An antibody Fv against a Bordetella STAS-domain protein

The starting design is an antibody Fv that lies across the helices and neighbouring loops of its target, a predicted NTP-binding protein from Bordetella that contains a STAS domain. All structures and binding outcomes here are computed, not measured.

Target sequence: MVRFHTLRLDGELNIYRAQDTRQQLLRTVAGLASQPEPQALDIDLSGVSEIDTSGVQLLLATMRYAQSQGMDTRLVRHSVAVVEAMTLLGLDGYLSNTPQGKAAVQTQAPRPSADF

Starting design: VH: QVQLVQSGAEVKKPGASVKVSCKASGYNFLSHLIHWVRQAPGQGLEWMGWIKPNSGKTNYAQKVQGRVTMTADTSTSTAYMDLRSLRSDDTAVYYCARNDVLRGLDVWGQGTTVTVSS VL: DIVMTQTPLSLSVTPGQPASISCKSSQSLLLGEDVNPLYWYLQKPGQPPQLLIYEHSKRASGVPDRFSGSGSGTDFTLKISRVEAEDVGIYYCMQMMELPVTFGQGTKVEIK

Folding the sequences together gives this model.
Amino acid sequence: MVRFHTLRLDGELNIYRAQDTRQQLLRTVAGLASQPEPQALDIDLSGVSEIDTSGVQLLLATMRYAQSQGMDTRLVRHSVAVVEAMTLLGLDGYLSNTPQGKAAVQTQAPRPSADF
Amino acid sequence: QVQLVQSGAEVKKPGASVKVSCKASGYNFLSHLIHWVRQAPGQGLEWMGWIKPNSGKTNYAQKVQGRVTMTADTSTSTAYMDLRSLRSDDTAVYYCARNDVLRGLDVWGQGTTVTVSS
Amino acid sequence: DIVMTQTPLSLSVTPGQPASISCKSSQSLLLGEDVNPLYWYLQKPGQPPQLLIYEHSKRASGVPDRFSGSGSGTDFTLKISRVEAEDVGIYYCMQMMELPVTFGQGTKVEIK
């Protein structure tokens, strides 16, 4: 049985806040990846009010690193700011199926999921 | 004491299969990935893939995709690597290694020599 | 795939002298401030690899302080301040930033 964990990010994900957010994400991935029961991580982006390229790169680097550690991760509940940034960068494949109607592109990394 | 103990050396003909075992002790088998890494004679290290024992999830290197199956028996704390359709260039020492989230591949088995010859 | 390139591939050192091994990745390994999933291993003759350095600069338990790792991003260095006879073997760098896991080609260290 896979246990899901949700980590909500709030506020700005930009070059000035990226280090604190990165440490939070890495601690969460490390803690979950070492659990004896199967764990999955949903990164809830509903509270992200602003995101720049460095914030997007941090999320993607974290997901790739989590995959290297055997941790299933998804980006869920994308805010408008996140959807716009990811679309601008051509990264629509990391958008899950959401109430906003964005369709997930099948990839090797994060999996599409039902929204809350 | 954390330890990985592998099965003994194997000699195989081309086209055969080999299954190498890796028995873990001294830690919670369910909390760590097991990687498989091989080393051909006189060559460097080549990653083959990993298995997550708590779910059976795997990820395989492209070079061996389709020919390898990695499994884990949680009741015996033993990981297995099954390599099929053996070729002479599969001759190598095969290692299992425990993944620690911080320290990477921190504990290695002693290695299992697989020789593929006609 | 991230390609890991080590230099030199072979190194012959007088006992007590320093040694330095370079590892360069084809892509940045930086996850954030001062965190790179970059590892150094020593494979002594007839033995499996053993971990020396993790997170590019942290010594594993029981590793002597004459071993140090440094670098960031794409350029990493392993230094041995005074090479001893037990340091003979092949040194590998490894990255775990993304799959597939990849190793450098190895650097053979010998005593003159």

Numbering runs sequentially along each chain and follows no antibody scheme. The light chain covers the helices, with its Leu31 against target Leu26, Ala61 and Tyr65 and its Glu98 paired with target Arg64. The first two heavy-chain CDRs meet the target loops around Pro36 and Gly70, while CDR-H3 reaches target Ala30, Ala33, Tyr65 and Gln69. Each variant is made from the baseline, the best design so far, and compared with it.

Heavy-chain Ser31→Trp + Lys52→Thr is predicted to bind worse. The tryptophan rests on target Pro36 but gives up serine's hydrogen bond to the target Ser34 backbone. The short threonine only grazes target Gly70, where lysine both packs and bonds to the backbone. The new packing probably cannot repay those losses.

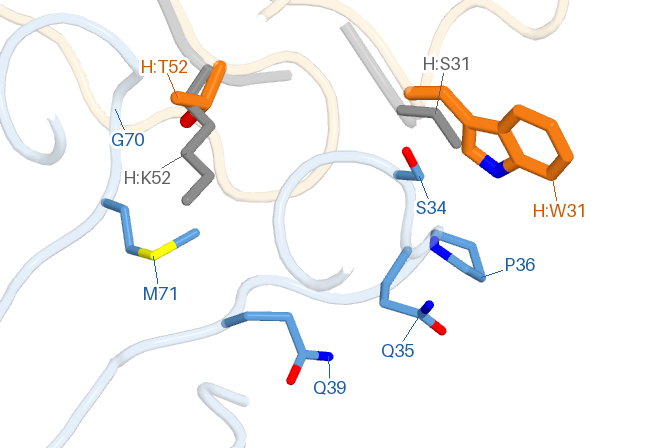
Heavy-chain Ser31→Trp + Lys52→Thr near target Ser34, Pro36 and Gly70, with old side chains gray, new ones orange and target residues blue. Only one of the repeated predictions is pictured each time, with dashes for its possible hydrogen bonds; only those that persist from model to model count as bonds in the text.

Heavy-chain Asp100→Tyr + light-chain Leu30→Met gives a predicted gain and becomes the baseline. Neither new side chain holds a steady contact with the target, but the CDR-H3 contacts shift. Heavy-chain Val101 now packs against target Gln69, and heavy-chain Leu102 settles on target Tyr65, taking over Val101's backbone hydrogen bond to it. The benefit may come from a better-seated loop, though the two changes are not separated here.

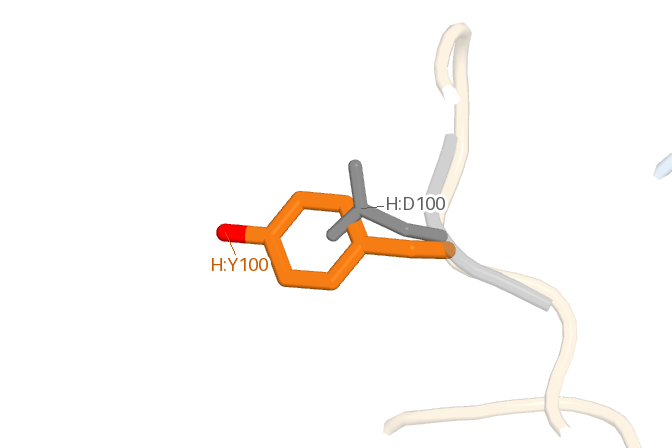
Heavy-chain Asp100→Tyr, with no target residue near enough to be drawn.

With light-chain Val35→Phe, the modelled interface improves, and the change is kept. Valine reaches only target Leu26, whereas the phenyl ring spans both Leu26 and Tyr65. Nearby, light-chain Leu31 picks up target Thr62 and loses a backbone hydrogen bond to target Arg22. Fuller coverage of this hydrophobic patch is the likely benefit.

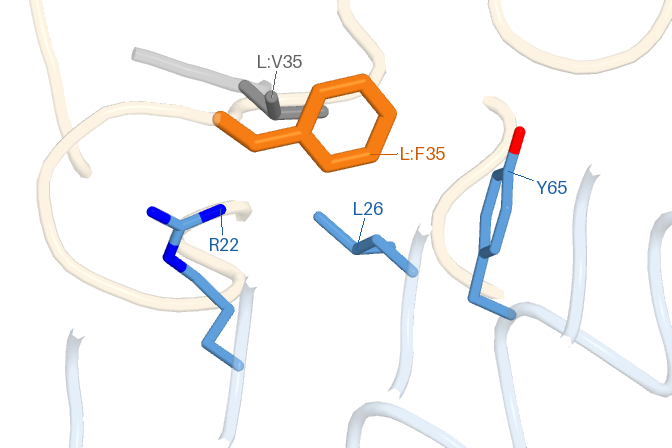
Light-chain Val35→Phe beside target Arg22, Leu26 and Tyr65.

Heavy-chain Ser31→Asp + heavy-chain Asn99→Arg + light-chain Pro37→Met brings a large predicted loss. In the baseline, these positions respectively bond to the target Ser34 backbone, bond to target Gln69 and lean on target Tyr65. The variant cannot be placed reliably on the target, so its contacts offer no explanation. Putting charges at neutral hydrogen-bonding sites is one possible cause.

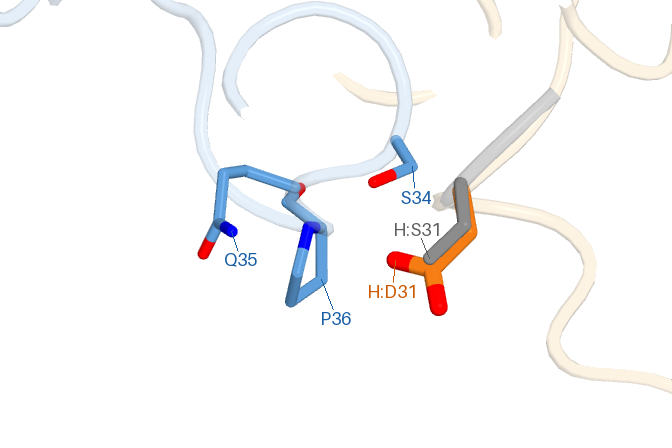
Heavy-chain Ser31→Asp, laid onto the baseline pose, near target Ser34, Gln35 and Pro36.

Light-chain Met97→Tyr is expected to hurt. Tyrosine keeps both the packing against target Ala61 and the backbone-to-backbone hydrogen bond with target Tyr65, but light-chain Leu31 comes off target Thr62. A rigid ring may fit less easily than flexible methionine, although the contacts explain little.

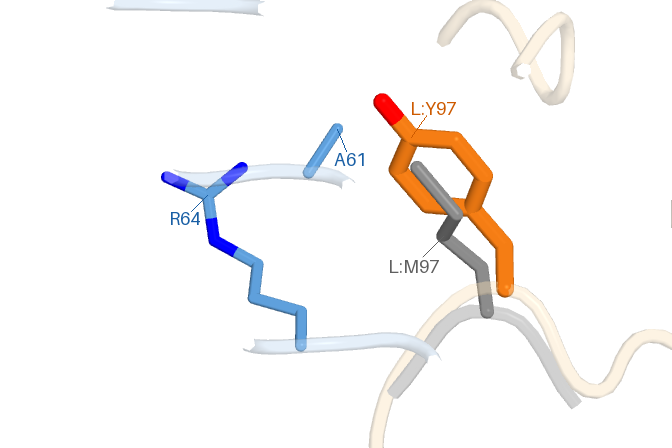
Light-chain Met97→Tyr next to target Ala61 and Arg64.

Light-chain Leu31→Ile + Pro37→Leu leaves predicted binding about the same, so the baseline stands. Isoleucine exchanges target Thr62 for Arg22, and the new leucine lies on target Tyr65 as proline does. Among other shifts, light-chain Phe35 trades target Tyr65 for Arg22. The packing seems to be redistributed with no net benefit.

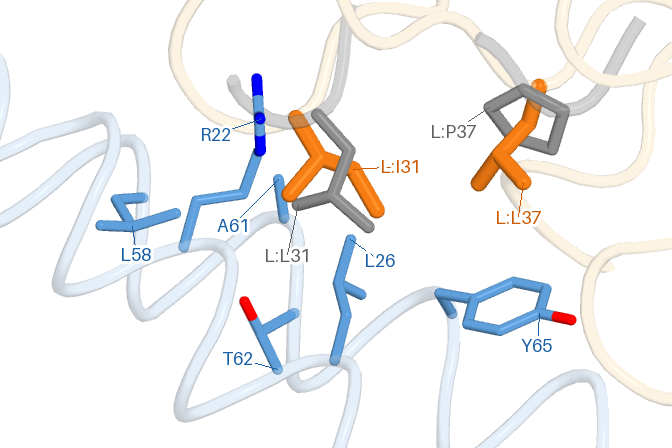
Light-chain Leu31→Ile + Pro37→Leu among target Arg22, Leu26, Ala61, Thr62 and Tyr65.

Heavy-chain Leu33→Met is predicted to be roughly neutral and is not adopted. Methionine holds on to target Gln69 but leaves Gly70, and heavy-chain Trp50 loses a hydrogen bond to the target Ser68 backbone. Those two contacts apparently matter little here.

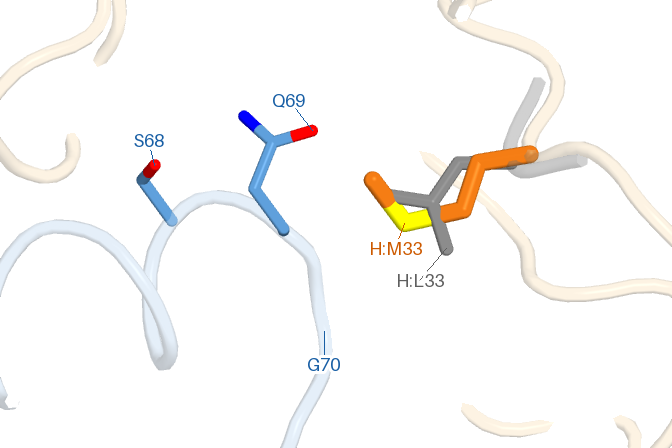
Heavy-chain Leu33→Met alongside target Ser68, Gln69 and Gly70.

With heavy-chain Val101→Arg + light-chain Glu33→Gln, the modelled interface deteriorates sharply. Valine sits against target Ala30, Ala33 and Gln69, whereas arginine only skims the surface, and heavy-chain Leu102 loses its backbone bond to target Tyr65. Light-chain position 33 is marginal with either residue. The likelier cause is therefore the long, charged arginine, which seems ill suited to a patch made largely of alanine methyl groups.

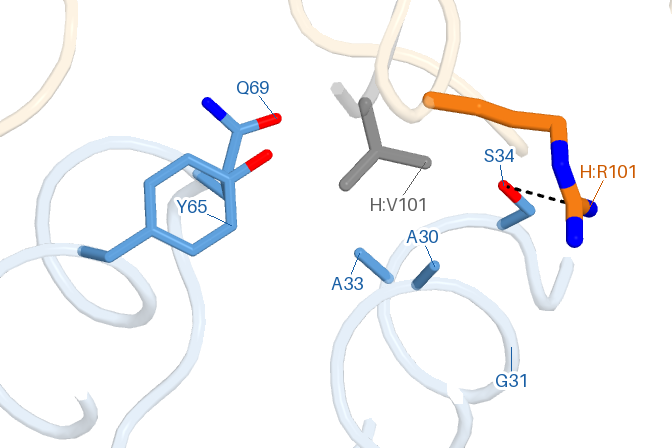
Heavy-chain Val101→Arg near target Ala30, Ala33, Ser34, Tyr65 and Gln69.

Heavy-chain Ser31→Gln + light-chain Val101→Ile is a predicted loss. Glutamine preserves the bond to the target Ser34 backbone and adds packing on target Ser34 and Pro36, while isoleucine just reaches target Ser68. Elsewhere, heavy-chain Trp50 loses its bond to target Ser68, and light-chain Leu31 leaves target Thr62. Each of those losses also occurs in a neutral variant, so the cause remains unclear.

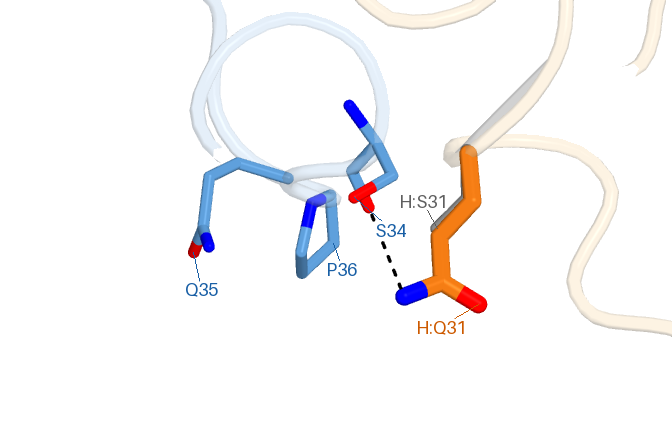
Heavy-chain Ser31→Gln beside target Ser34, Gln35 and Pro36.

Light-chain Pro37→Ala makes little predicted difference, and proline stays. Alanine has no lasting contact with target Tyr65, and light-chain Leu31 slips off target Thr62, while light-chain Glu33 gains a contact with target Gln19. Since both alanine and leucine are tolerated, the proline's packing looks dispensable.

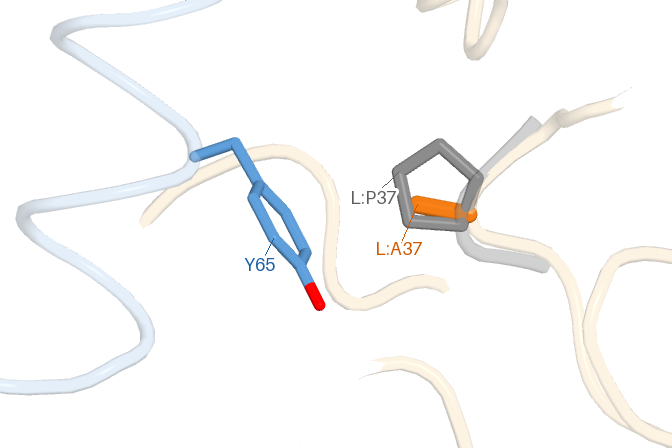
Light-chain Pro37→Ala with target Tyr65.

Heavy-chain Asn54→His + light-chain Met97→Tyr + light-chain Glu98→Ser is predicted to bind far worse. Histidine keeps asparagine's bond to the target Pro36 backbone but loses the one to Gln35, and its packing moves from target Pro38 to Pro36 and Glu37. Heavy-chain Lys52 also lets go of target Gly70. Serine cannot form the salt bridge to target Arg64, although the new tyrosine hydrogen-bonds to that arginine. The tyrosine is already unfavorable alone, and the other changes probably add to its cost.

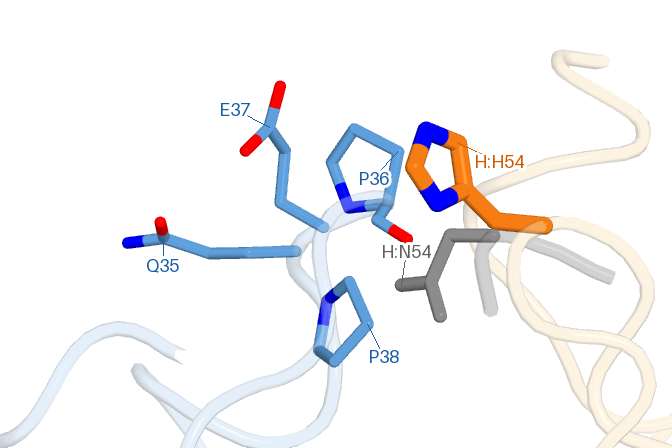
Heavy-chain Asn54→His along target Gln35, Pro36, Glu37 and Pro38.

Heavy-chain Leu30→Gly is expected to hurt binding. Removing the side chain all but erases the packing on target Pro36, and neighbouring heavy-chain Ser31 loses its bond to the target Ser34 backbone. Leucine probably both covers the proline ring and steadies CDR-H1, which glycine would leave more flexible.

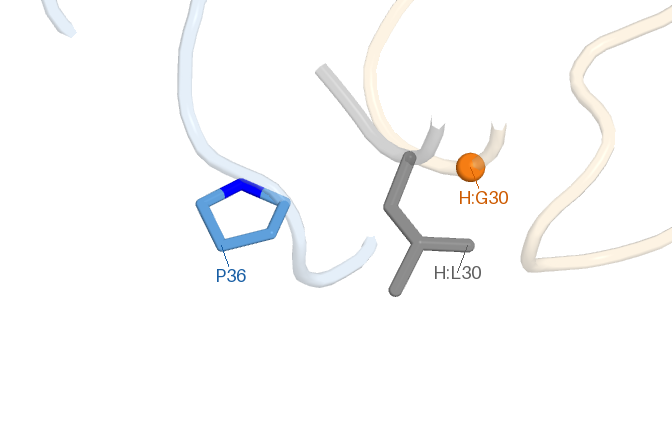
Heavy-chain Leu30→Gly next to target Pro36.

Heavy-chain Ser55→Arg + light-chain Met30→Leu + light-chain Glu98→Gln is predicted to bind better, and all three changes enter the baseline. Arginine retains the packing on target Pro38 and adds a salt bridge to target Glu37. Glutamine stays against target Arg64, with a hydrogen bond replacing the salt bridge, and the restored leucine brushes target Ala61. Heavy-chain Lys52 moves its bond from the target Gly70 backbone to that of Gln35, and heavy-chain Lys57 takes over at target Gly70. The new charge pair is a plausible source of the gain, but no variant isolates it.

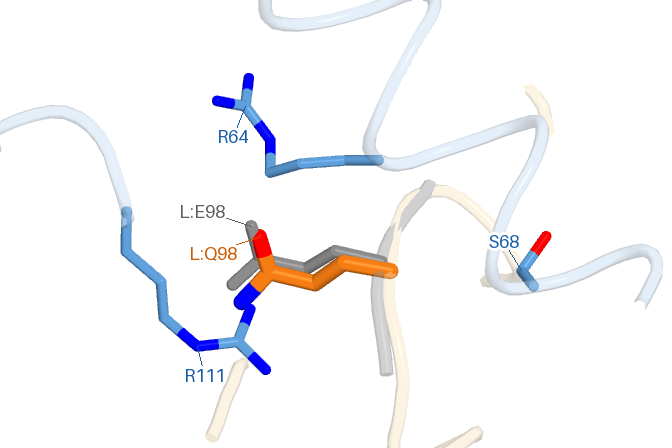
Light-chain Glu98→Gln near target Arg64, Ser68 and Arg111.

The modelled interface for heavy-chain Leu102→Gln + light-chain Phe35→Val deteriorates. Glutamine keeps the backbone bond to target Tyr65 but lacks leucine's packing on target Ala30 and Tyr65. Valine again reaches only target Leu26, and light-chain Asp34 loses its salt bridge to target Arg22. Both changes strip hydrophobic cover from target Tyr65, which fits the earlier predicted gain from phenylalanine.

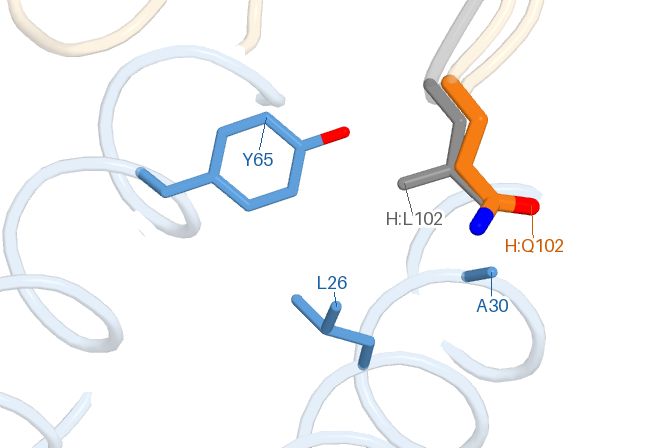
Heavy-chain Leu102→Gln beside target Leu26, Ala30 and Tyr65.

Heavy-chain Asn99→Leu + Val101→Leu produces a large predicted loss. Leucine at 99 touches target Gln69 but cannot reproduce asparagine's hydrogen bond, while leucine at 101 meets the same target residues as valine. Heavy-chain Leu102 loses its backbone bond to target Tyr65, and CDR-H2 loses contacts at target Pro38 and Gly70. The missing polar partner, the extra bulk or both may unseat the heavy chain.

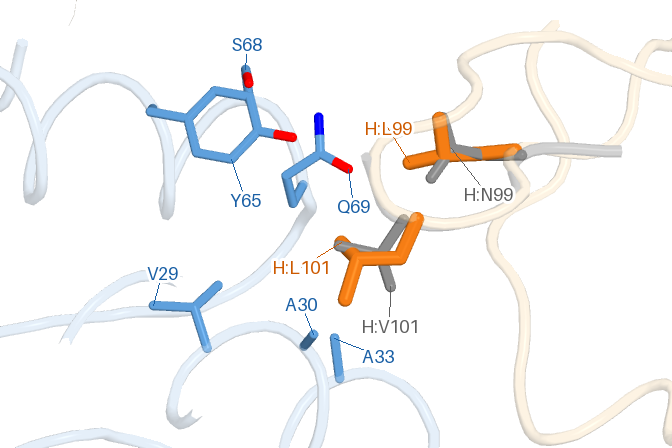
Heavy-chain Asn99→Leu + Val101→Leu among target Ala30, Ala33, Tyr65 and Gln69.

For heavy-chain Asn54→Trp + Val101→Ile + Leu102→Glu, the prediction is worse binding. Tryptophan spreads over target Pro36, Glu37 and Pro38 but forfeits the bond to the Pro36 backbone, and heavy-chain Arg55 comes off target Pro38. Isoleucine loses target Ala33. Glutamate hardly meets target Ala30 and Tyr65, perhaps because burying a carboxylate there is costly. Any of the three could contribute.

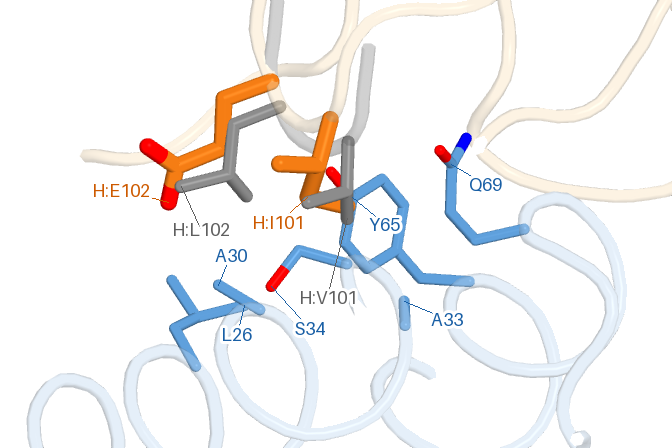
Heavy-chain Val101→Ile + Leu102→Glu near target Ala30, Ala33, Tyr65 and Gln69.

Light-chain Leu31→Ile alone leaves predicted binding essentially unchanged and is not kept. Isoleucine retains target Ala61 and Tyr65 while giving up target Arg22, Leu26, Leu58 and Thr62. The smaller footprint does not explain the even result, unless the retained contacts are the ones that matter most.

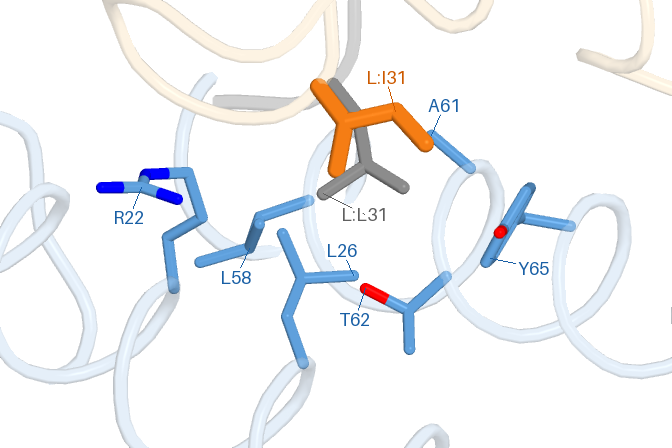
Light-chain Leu31→Ile among target Arg22, Leu26, Leu58, Ala61, Thr62 and Tyr65.

The best design overall carries heavy-chain Ser55→Arg + Asp100→Tyr and light-chain Val35→Phe + Glu98→Gln, with light-chain position 30 back at its original leucine. It is predicted to bind far better than the start, and its interface is modelled with confidence.

Final design: VH: QVQLVQSGAEVKKPGASVKVSCKASGYNFLSHLIHWVRQAPGQGLEWMGWIKPNRGKTNYAQKVQGRVTMTADTSTSTAYMDLRSLRSDDTAVYYCARNYVLRGLDVWGQGTTVTVSS VL: DIVMTQTPLSLSVTPGQPASISCKSSQSLLLGEDFNPLYWYLQKPGQPPQLLIYEHSKRASGVPDRFSGSGSGTDFTLKISRVEAEDVGIYYCMQMMQLPVTFGQGTKVEIK

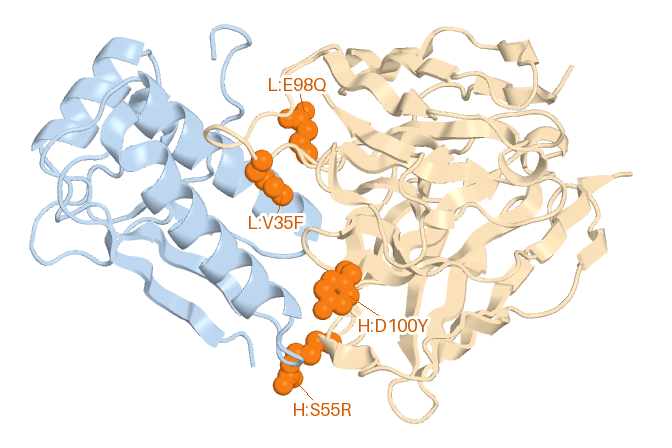
The whole final complex, with the target pale blue, the binder pale orange and side chains that differ from the start as orange spheres.

On the target's helices, the predictions favor hydrophobic cover over Leu26, Ala30, Ala33, Ala61 and especially Tyr65. An aromatic ring at light-chain 35 has the clearest support, because phenylalanine gives a predicted gain on its own. Around it, the favored side chains are leucine or isoleucine at light-chain 31, methionine over tyrosine at light-chain 97, a compact valine at heavy-chain 101 and leucine at heavy-chain 102. Heavy-chain Asn99 supplies a polar partner for target Gln69, and heavy-chain Tyr100 may help indirectly by seating CDR-H3.

Along the target's loops, the predictions favor heavy-chain Leu30 over target Pro36, with small polar side chains at heavy-chain 31 and 54 bonding to the target backbone. Positive charges at heavy-chain 55 and 57 complement target Glu37 and Asp72. On the light-chain side, target Arg64 appears to accept a neutral glutamine at position 98.

The modelled interface tolerates modest substitutions at heavy-chain 33 and light-chain 37. The changes to avoid are glycine at heavy-chain 30, charge or extra bulk at heavy-chain 99 and 101, polar side chains at heavy-chain 102, and large rings in place of the small hydrogen-bonding residues. Apart from the glycine, these warnings come from combined changes, so the predictions support the overall pattern more firmly than any single substitution.